The target is nuclear transport factor 2.

Target sequence: MGSATRPAPESAWIDASCLTWEGQQFQGKAAIVEKLSSLPFQKIQHSITAQDHQPTPDSCIISMVVGQLKADEDPIMGFHQMFLLKNINDAWVCTNDMFRLALHNFG

Starting nanobody binder, numbered sequentially along the chain: QLQLVESGGGLVQAGGSMRLSCAASGSSNDFGNGWHRQAPGKQRELVAAIFDDFPIYDDSVKGRFTISRDNTKNTVYLQMNSLKVEDTAVYYCARLELLLFGIEQYWGQGTQVTVSS

Modelled complex:
Amino acid sequence: MGSATRPAPESAWIDASCLTWEGQQFQGKAAIVEKLSSLPFQKIQHSITAQDHQPTPDSCIISMVVGQLKADEDPIMGFHQMFLLKNINDAWVCTNDMFRLALHNFG
Amino acid sequence: QLQLVESGGGLVQAGGSMRLSCAASGSSNDFGNGWHRQAPGKQRELVAAIFDDFPIYDDSVKGRFTISRDNTKNTVYLQMNSLKVEDTAVYYCARLELLLFGIEQYWGQGTQVTVSS
Repeated sequence: MGSATRPAPESAWIDASCLTWEGQQFQGKAAIVEKLSSLPFQKIQHSITAQDHQPTPDSCIISMVVGQLKADEDPIMGFHQMFLLKNINDAWVCTNDMFRLALHNFG
Repeated sequence: QLQLVESGGGLVQAGGSMRLSCAASGSSNDFGNGWHRQAPGKQRELVAAIFDDFPIYDDSVKGRFTISRDNTKNTVYLQMNSLKVEDTAVYYCARLELLLFGIEQYWGQGTQVTVSS
């Protein structure tokens, strides 16, 4: 499992960013940071099971990630996430992120 | 613990070539790796990045620089050809890590590249 602390969300987002978290949409850095900071856990660990990356015509990176996470003392859960990365000067930022827990998988 | 160690910098004449290497401690660097540079008095900026087998280059280096990866050595390379005085900078290798809620970049210590005319 990965890091045992809540990630710091501030530098990964810009005003144009959009997050869809379990079907709910959040627009802009402030709304996204507020949502991620309010998630109901103190400690989270994660691991990536599979990942795929492709360049876009505009030199961004579209990424798909499948993995597992453990929030506090909860059971391990699967997740899948898709995001778009854009490099602005010296920083890669996430302009789009769609995240879902894999709570009802067949398999 | 992740560590990035650059090597290969130095002095070279314009028109020459140089290869930078960045060795990463760890089992894999398949996600995202890049080279950035900081010229005197300027901000650090991306030069090249590679995600899986897909490289991305700044327009100023396309056709002259090639980023590549050797997964068996956990090492990323930057081959620099047709060097110009404007390429003079400290070159930093970087690794991009995907966190559940964001992105984190790890940096090497940097290696000086000086291109003389």

All structures and binding effects described here are computed, and none is measured in a laboratory.

## Positions 52 and 101

The binder's Asp52, in CDR2, hydrogen-bonds to the backbone of target His53, while its Phe101, in CDR3, rests against target Trp21, Leu36, Leu39 and Phe41. Would p.Asp52Ser with p.Phe101Trp tighten or loosen the grip?

Neither, the prediction says, so the starting design remains our baseline. Ser52 only grazes the target, and Trp101 meets target Arg6, Pro7, Leu36, Phe41 and Ile44. Gains and losses may cancel.

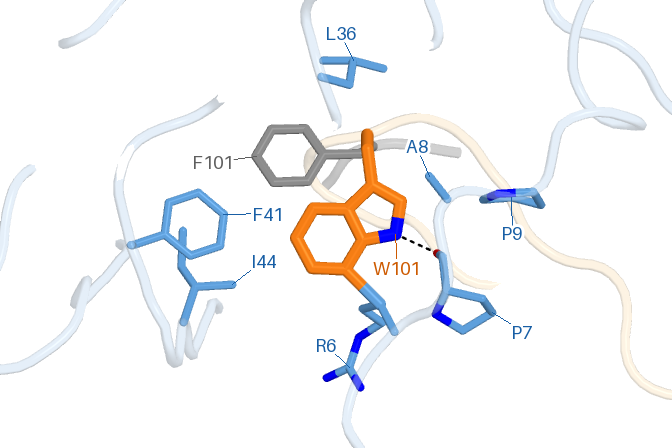
Here p.Phe101Trp is shown with the old side chain gray, the new one orange and target residues, including Arg6, Leu36 and Phe41, blue. Here and below, any dashes link polar atoms that lie close in one sampled model; the discussion ignores those that don't recur across predictions.

## Isoleucine at 31

In CDR1, Phe31 leans on target His53. Would you keep the p.Phe31Ile variant or drop it?

Keep it; predicted binding improves, and it becomes the baseline. Ile31 touches both His53 and Phe83 of the target, and binder Asn29 gains hydrogen bonds to target His46 and Ile48. The smaller hydrophobic side chain may let the loop settle closer.

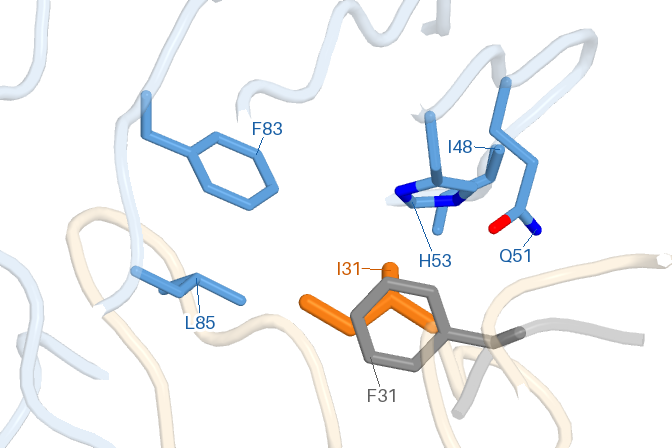
The p.Phe31Ile site, with target His53, Phe83 and Leu85.

## Glutamate at 30

Asp30, in CDR1, hydrogen-bonds through its backbone to target Gln51. What verdict would you give p.Asp30Glu?

Neutral; predicted binding is flat, and the baseline stands. Glu30 makes the same bond, which presumably does not depend on side-chain length.

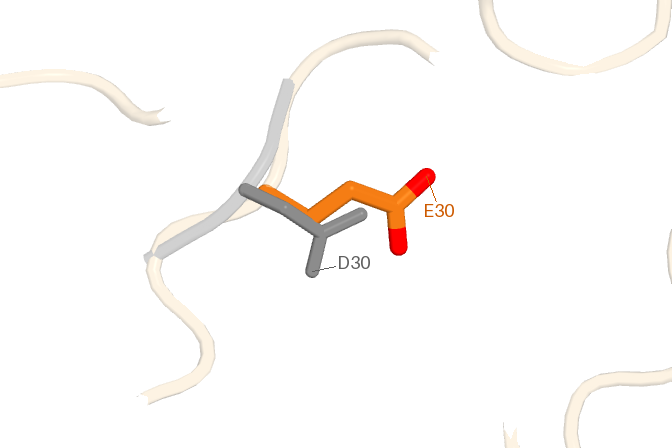
The p.Asp30Glu site, with no target residue near enough to draw.

## Aspartate at 96

Leu96, in CDR3, lies against target Trp92. Should we consider p.Leu96Asp a downgrade?

No, essentially a lateral move in the prediction, and leucine stays. Asp96 scarcely reaches that tryptophan, suggesting that the hydrophobic contact contributes little.

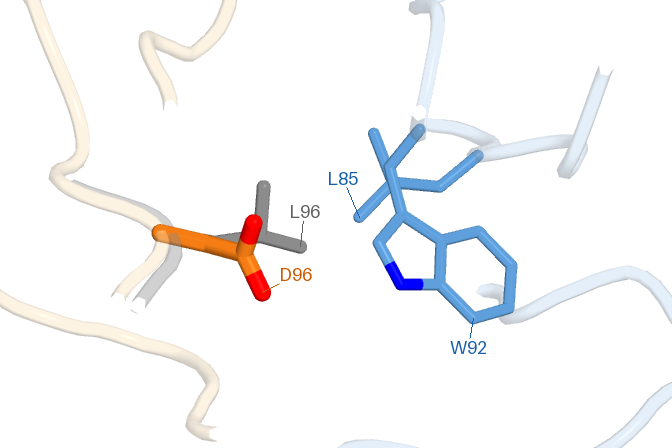
The p.Leu96Asp mutation beside target Leu85 and Trp92.

## Tyrosine at 30

Return to binder Asp30 and its backbone bond to target Gln51. Would p.Asp30Tyr tighten or loosen the grip?

Neither is expected, so aspartate stays. Tyr30 preserves the bond, as glutamate does, so the backbone seems to do the work here.

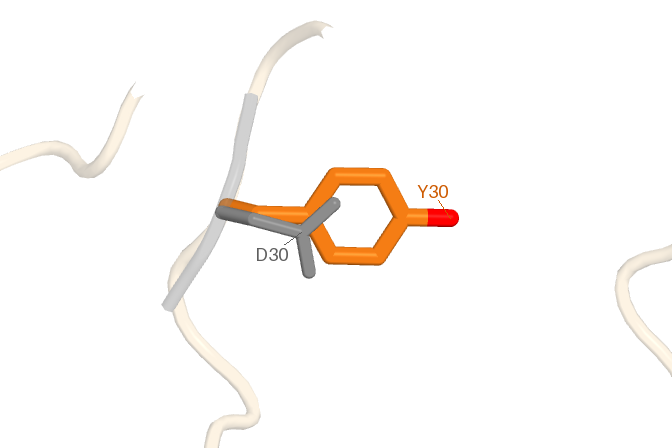
The p.Asp30Tyr site, with no target residue within drawing distance.

## Isoleucine at 98

Leu98, in CDR3, nestles among target His46, Ile48, Val65 and Phe83, and its backbone hydrogen-bonds to that histidine. Would you keep p.Leu98Ile or drop it?

Drop it; predicted binding suffers. Ile98 retains only target Ile48, and binder Asn29 loses its bonds to the target backbone. Branching nearer the main chain probably fits this hollow poorly.

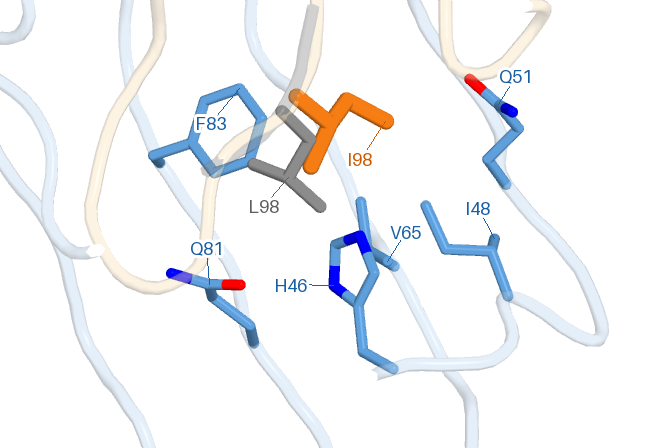
The p.Leu98Ile mutation among target His46, Ile48, Val65 and Phe83.

## Leucine at 51

Phe51, in CDR2, contacts target His53, Ile61, Leu85 and Trp92. What is your verdict on p.Phe51Leu?

Unfavourable; computed binding goes down, and phenylalanine stays. Leu51 holds target His53 and Ile61 but loses the others, apparently covering less of this patch than a broad ring does.

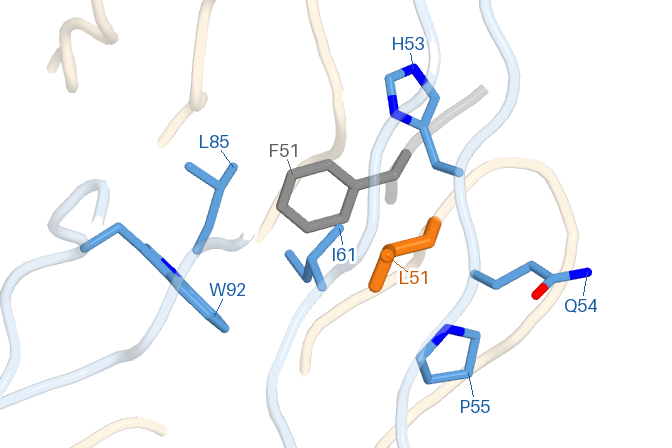
The p.Phe51Leu site, with target His53, Ile61, Leu85 and Trp92.

## Tyrosine at 101

Binder Phe101 now touches target Trp13, Trp21, Leu36, Leu39 and Phe99, and shares a backbone hydrogen bond with target Ala8. Is p.Phe101Tyr a downgrade?

No, it is modelled as a sideways step, leaving the baseline unchanged. Tyr101 keeps target Leu36 and lies along the target loop from Arg6 to Pro9. Its hydroxyl may favour this more polar setting, trading one surface for another.

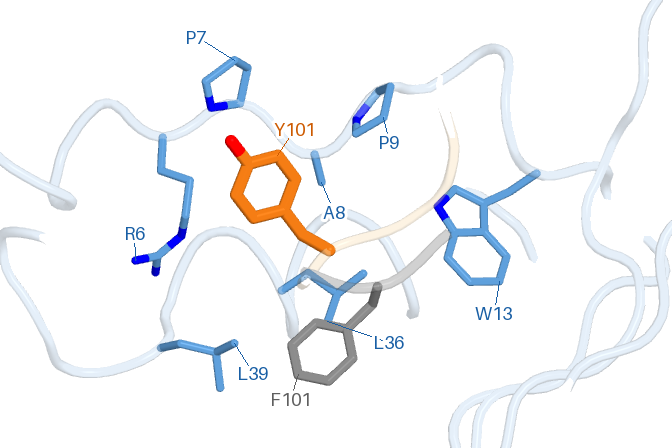
The p.Phe101Tyr mutation near target Arg6, Pro7, Ala8, Pro9 and Leu36.

## Tyrosine at 28

Ser28, in CDR1, just brushes target Ser3. Would p.Ser28Tyr strengthen or weaken the hold?

Neither, by prediction, and serine stays. Tyr28 finds no lasting partner, probably because it sits at the rim of the interface.

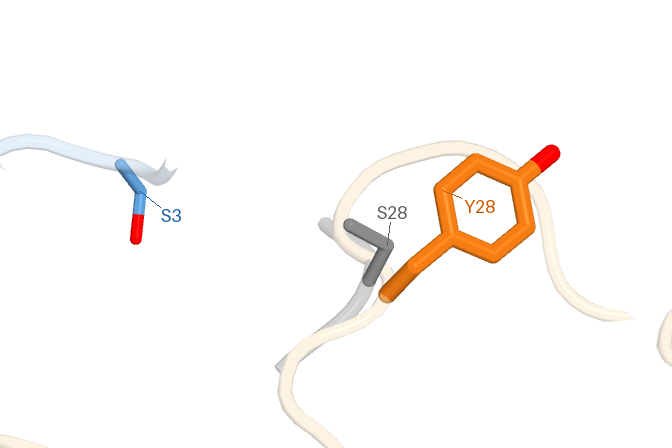
The p.Ser28Tyr site, with target Ser3.

## Positions 32 and 96

Gly32, in CDR1, has no stable target contact, and binder Leu96 touches target Trp92. Would you keep or drop p.Gly32Ser with p.Leu96Gly?

Keep the pair; modelled binding improves, and both enter the baseline. Ser32 skims target Trp92, while Gly96 makes no persistent contact. These contacts do not explain the gain, and neither mutation can be credited alone.

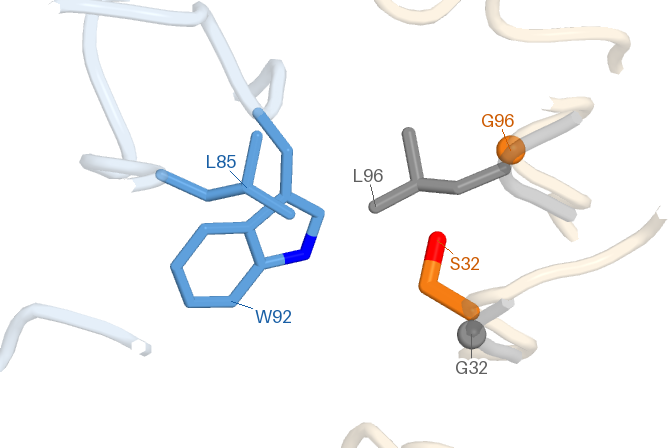
The p.Leu96Gly and p.Gly32Ser mutations, with target Leu85 and Trp92.

## Proline at 98

Binder Leu98 still bonds to target His46 and touches target Ile48, Val65 and Phe83. How would you judge p.Leu98Pro?

Very unfavourable; predicted binding falls sharply, so leucine stays. Pro98 touches only target Ile48, and binder Asn29 and Asp30 lose hydrogen bonds too. Proline lacks an amide hydrogen and constrains the backbone, which likely compounds the lost packing.

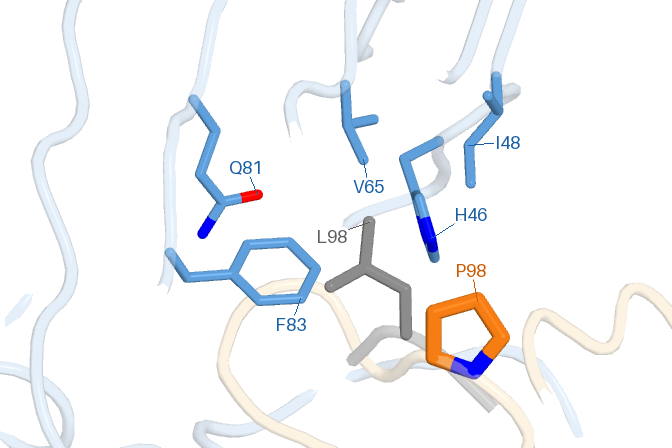
The p.Leu98Pro mutation among target His46, Ile48, Val65 and Phe83.

## Valine at 99

Leu99, in CDR3, sits against target Arg6 and Ala8. Should p.Leu99Val count as a downgrade?

No, it is computed to be about level, and the baseline holds. Val99 keeps only target Ala8, but its neighbours gain contacts that may compensate.

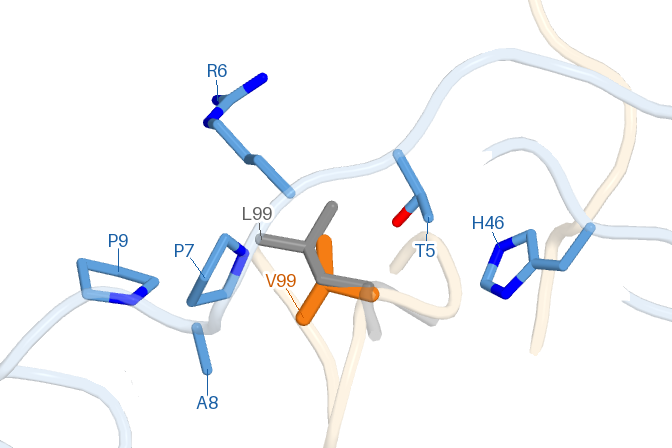
The p.Leu99Val mutation beside target Arg6, Ala8 and His46.

## Valine at 101

Binder Phe101 meets target Trp13, Trp21, Leu36 and Phe99, with its backbone bonded to target Ala8. Would p.Phe101Val tighten or loosen the grip?

Tighten it, the prediction says, giving a new baseline. Val101 loses the backbone bond but keeps those hydrophobic partners and adds target Asp97. Binder Leu99 gains a bond to target His46, and binder Leu100 reaches target Trp21. A compact side chain may seat the loop better than the aromatic rings do.

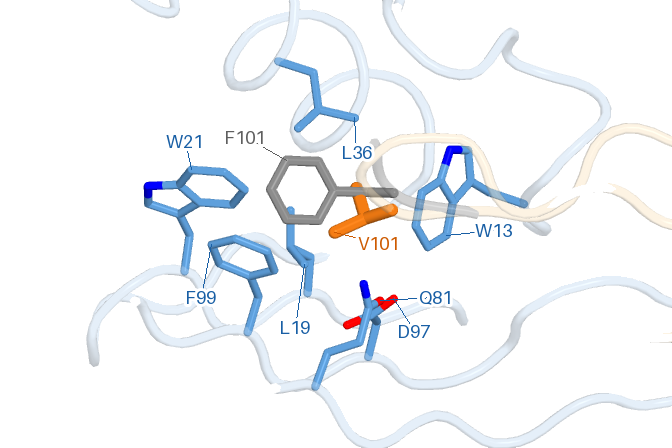
The p.Phe101Val mutation among target Trp13, Trp21, Leu36, Asp97 and Phe99.

## Phenylalanine at 103

Ile103, in CDR3, rests on target Phe83 and Leu85. Would you keep p.Ile103Phe?

Drop it; expected binding weakens. Phe103 keeps target Leu85 but exchanges Phe83 for Trp92, and binder Leu99 loses its bond to target His46. The larger ring may displace the loop.

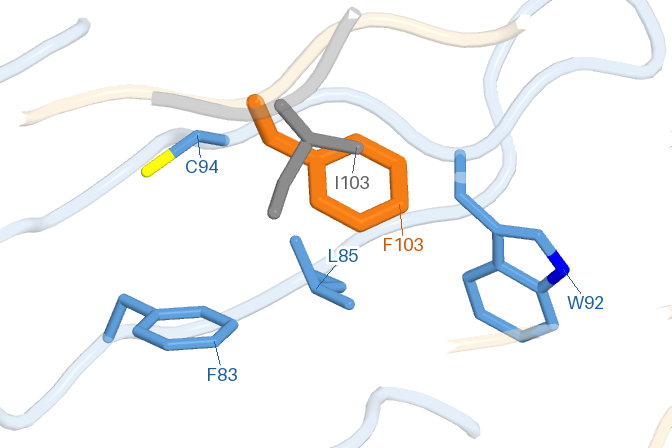
The p.Ile103Phe site, with target Phe83, Leu85 and Trp92.

## Valine at 51

Binder Phe51 now spans target His53, Ile61 and Trp92. What verdict does p.Phe51Val deserve?

Strongly unfavourable; predicted binding drops a long way, and phenylalanine stays. Val51 loses target Trp92, and binder Ile103 loses target Phe83. As with leucine, the side chain seems too small to bridge the patch.

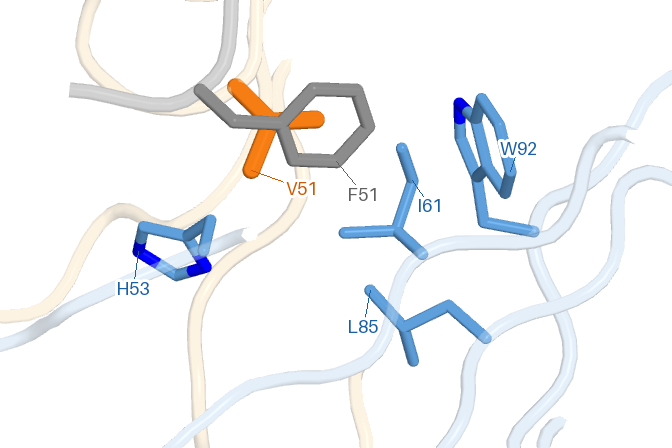
The p.Phe51Val site, with target His53, Ile61 and Trp92.

## Glutamine at 52

Binder Asp52 now touches target Gln51. Is p.Asp52Gln a step down from the baseline?

No, a lateral move in predicted binding, and it is not carried forward. Gln52 keeps the same partner, suggesting that negative charge is unnecessary here.

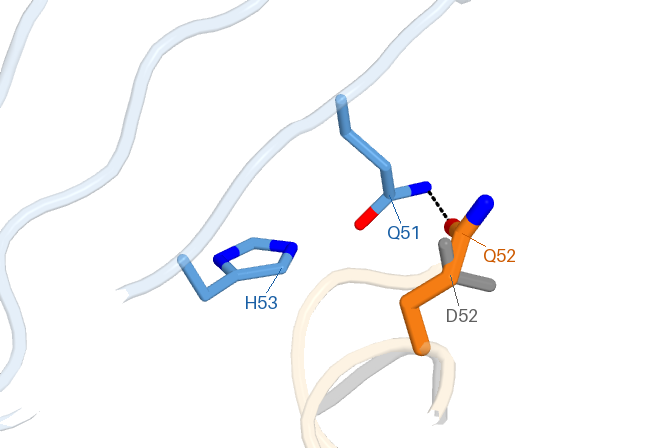
The p.Asp52Gln mutation beside target Gln51 and His53.

## What the target wants

The best design carries p.Phe31Ile, p.Gly32Ser, p.Leu96Gly and p.Phe101Val, and is predicted to bind far better than the start.

Its sequence: QLQLVESGGGLVQAGGSMRLSCAASGSSNDISNGWHRQAPGKQRELVAAIFDDFPIYDDSVKGRFTISRDNTKNTVYLQMNSLKVEDTAVYYCARGELLLVGIEQYWGQGTQVTVSS

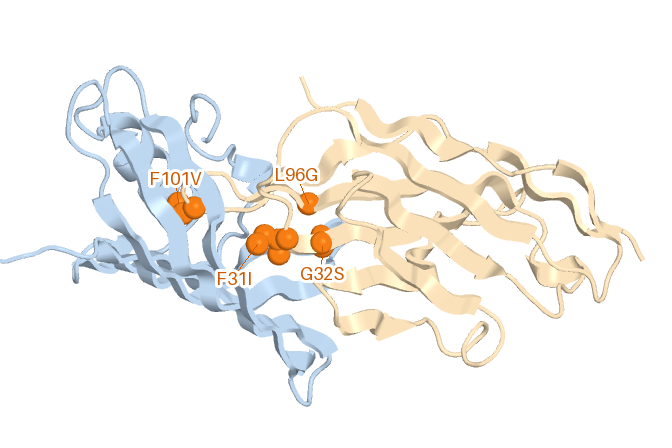
The whole final complex, with the target pale blue, the binder pale orange and side chains that differ from the start as orange spheres.

So what should you build? The predictions favour hydrophobic side chains of the appropriate shape: an aromatic ring at binder position 51, leucine at 98, isoleucine at 31 and 103, and compact valine at 101. They favour Ser32 and Gly96 as a pair. Polar links accompany this packing, from binder Asn29 to target His46 and Ile48, and from framework His36 and Arg44 to target Asp90, although no variant tests them directly.

Binder positions 28, 30, 52 and 99 appear tolerant of the substitutions tried. The predictions advise against shrinking Phe51, placing a bulky ring at 103, or putting isoleucine or proline at 98, where both side chain and backbone engage the target.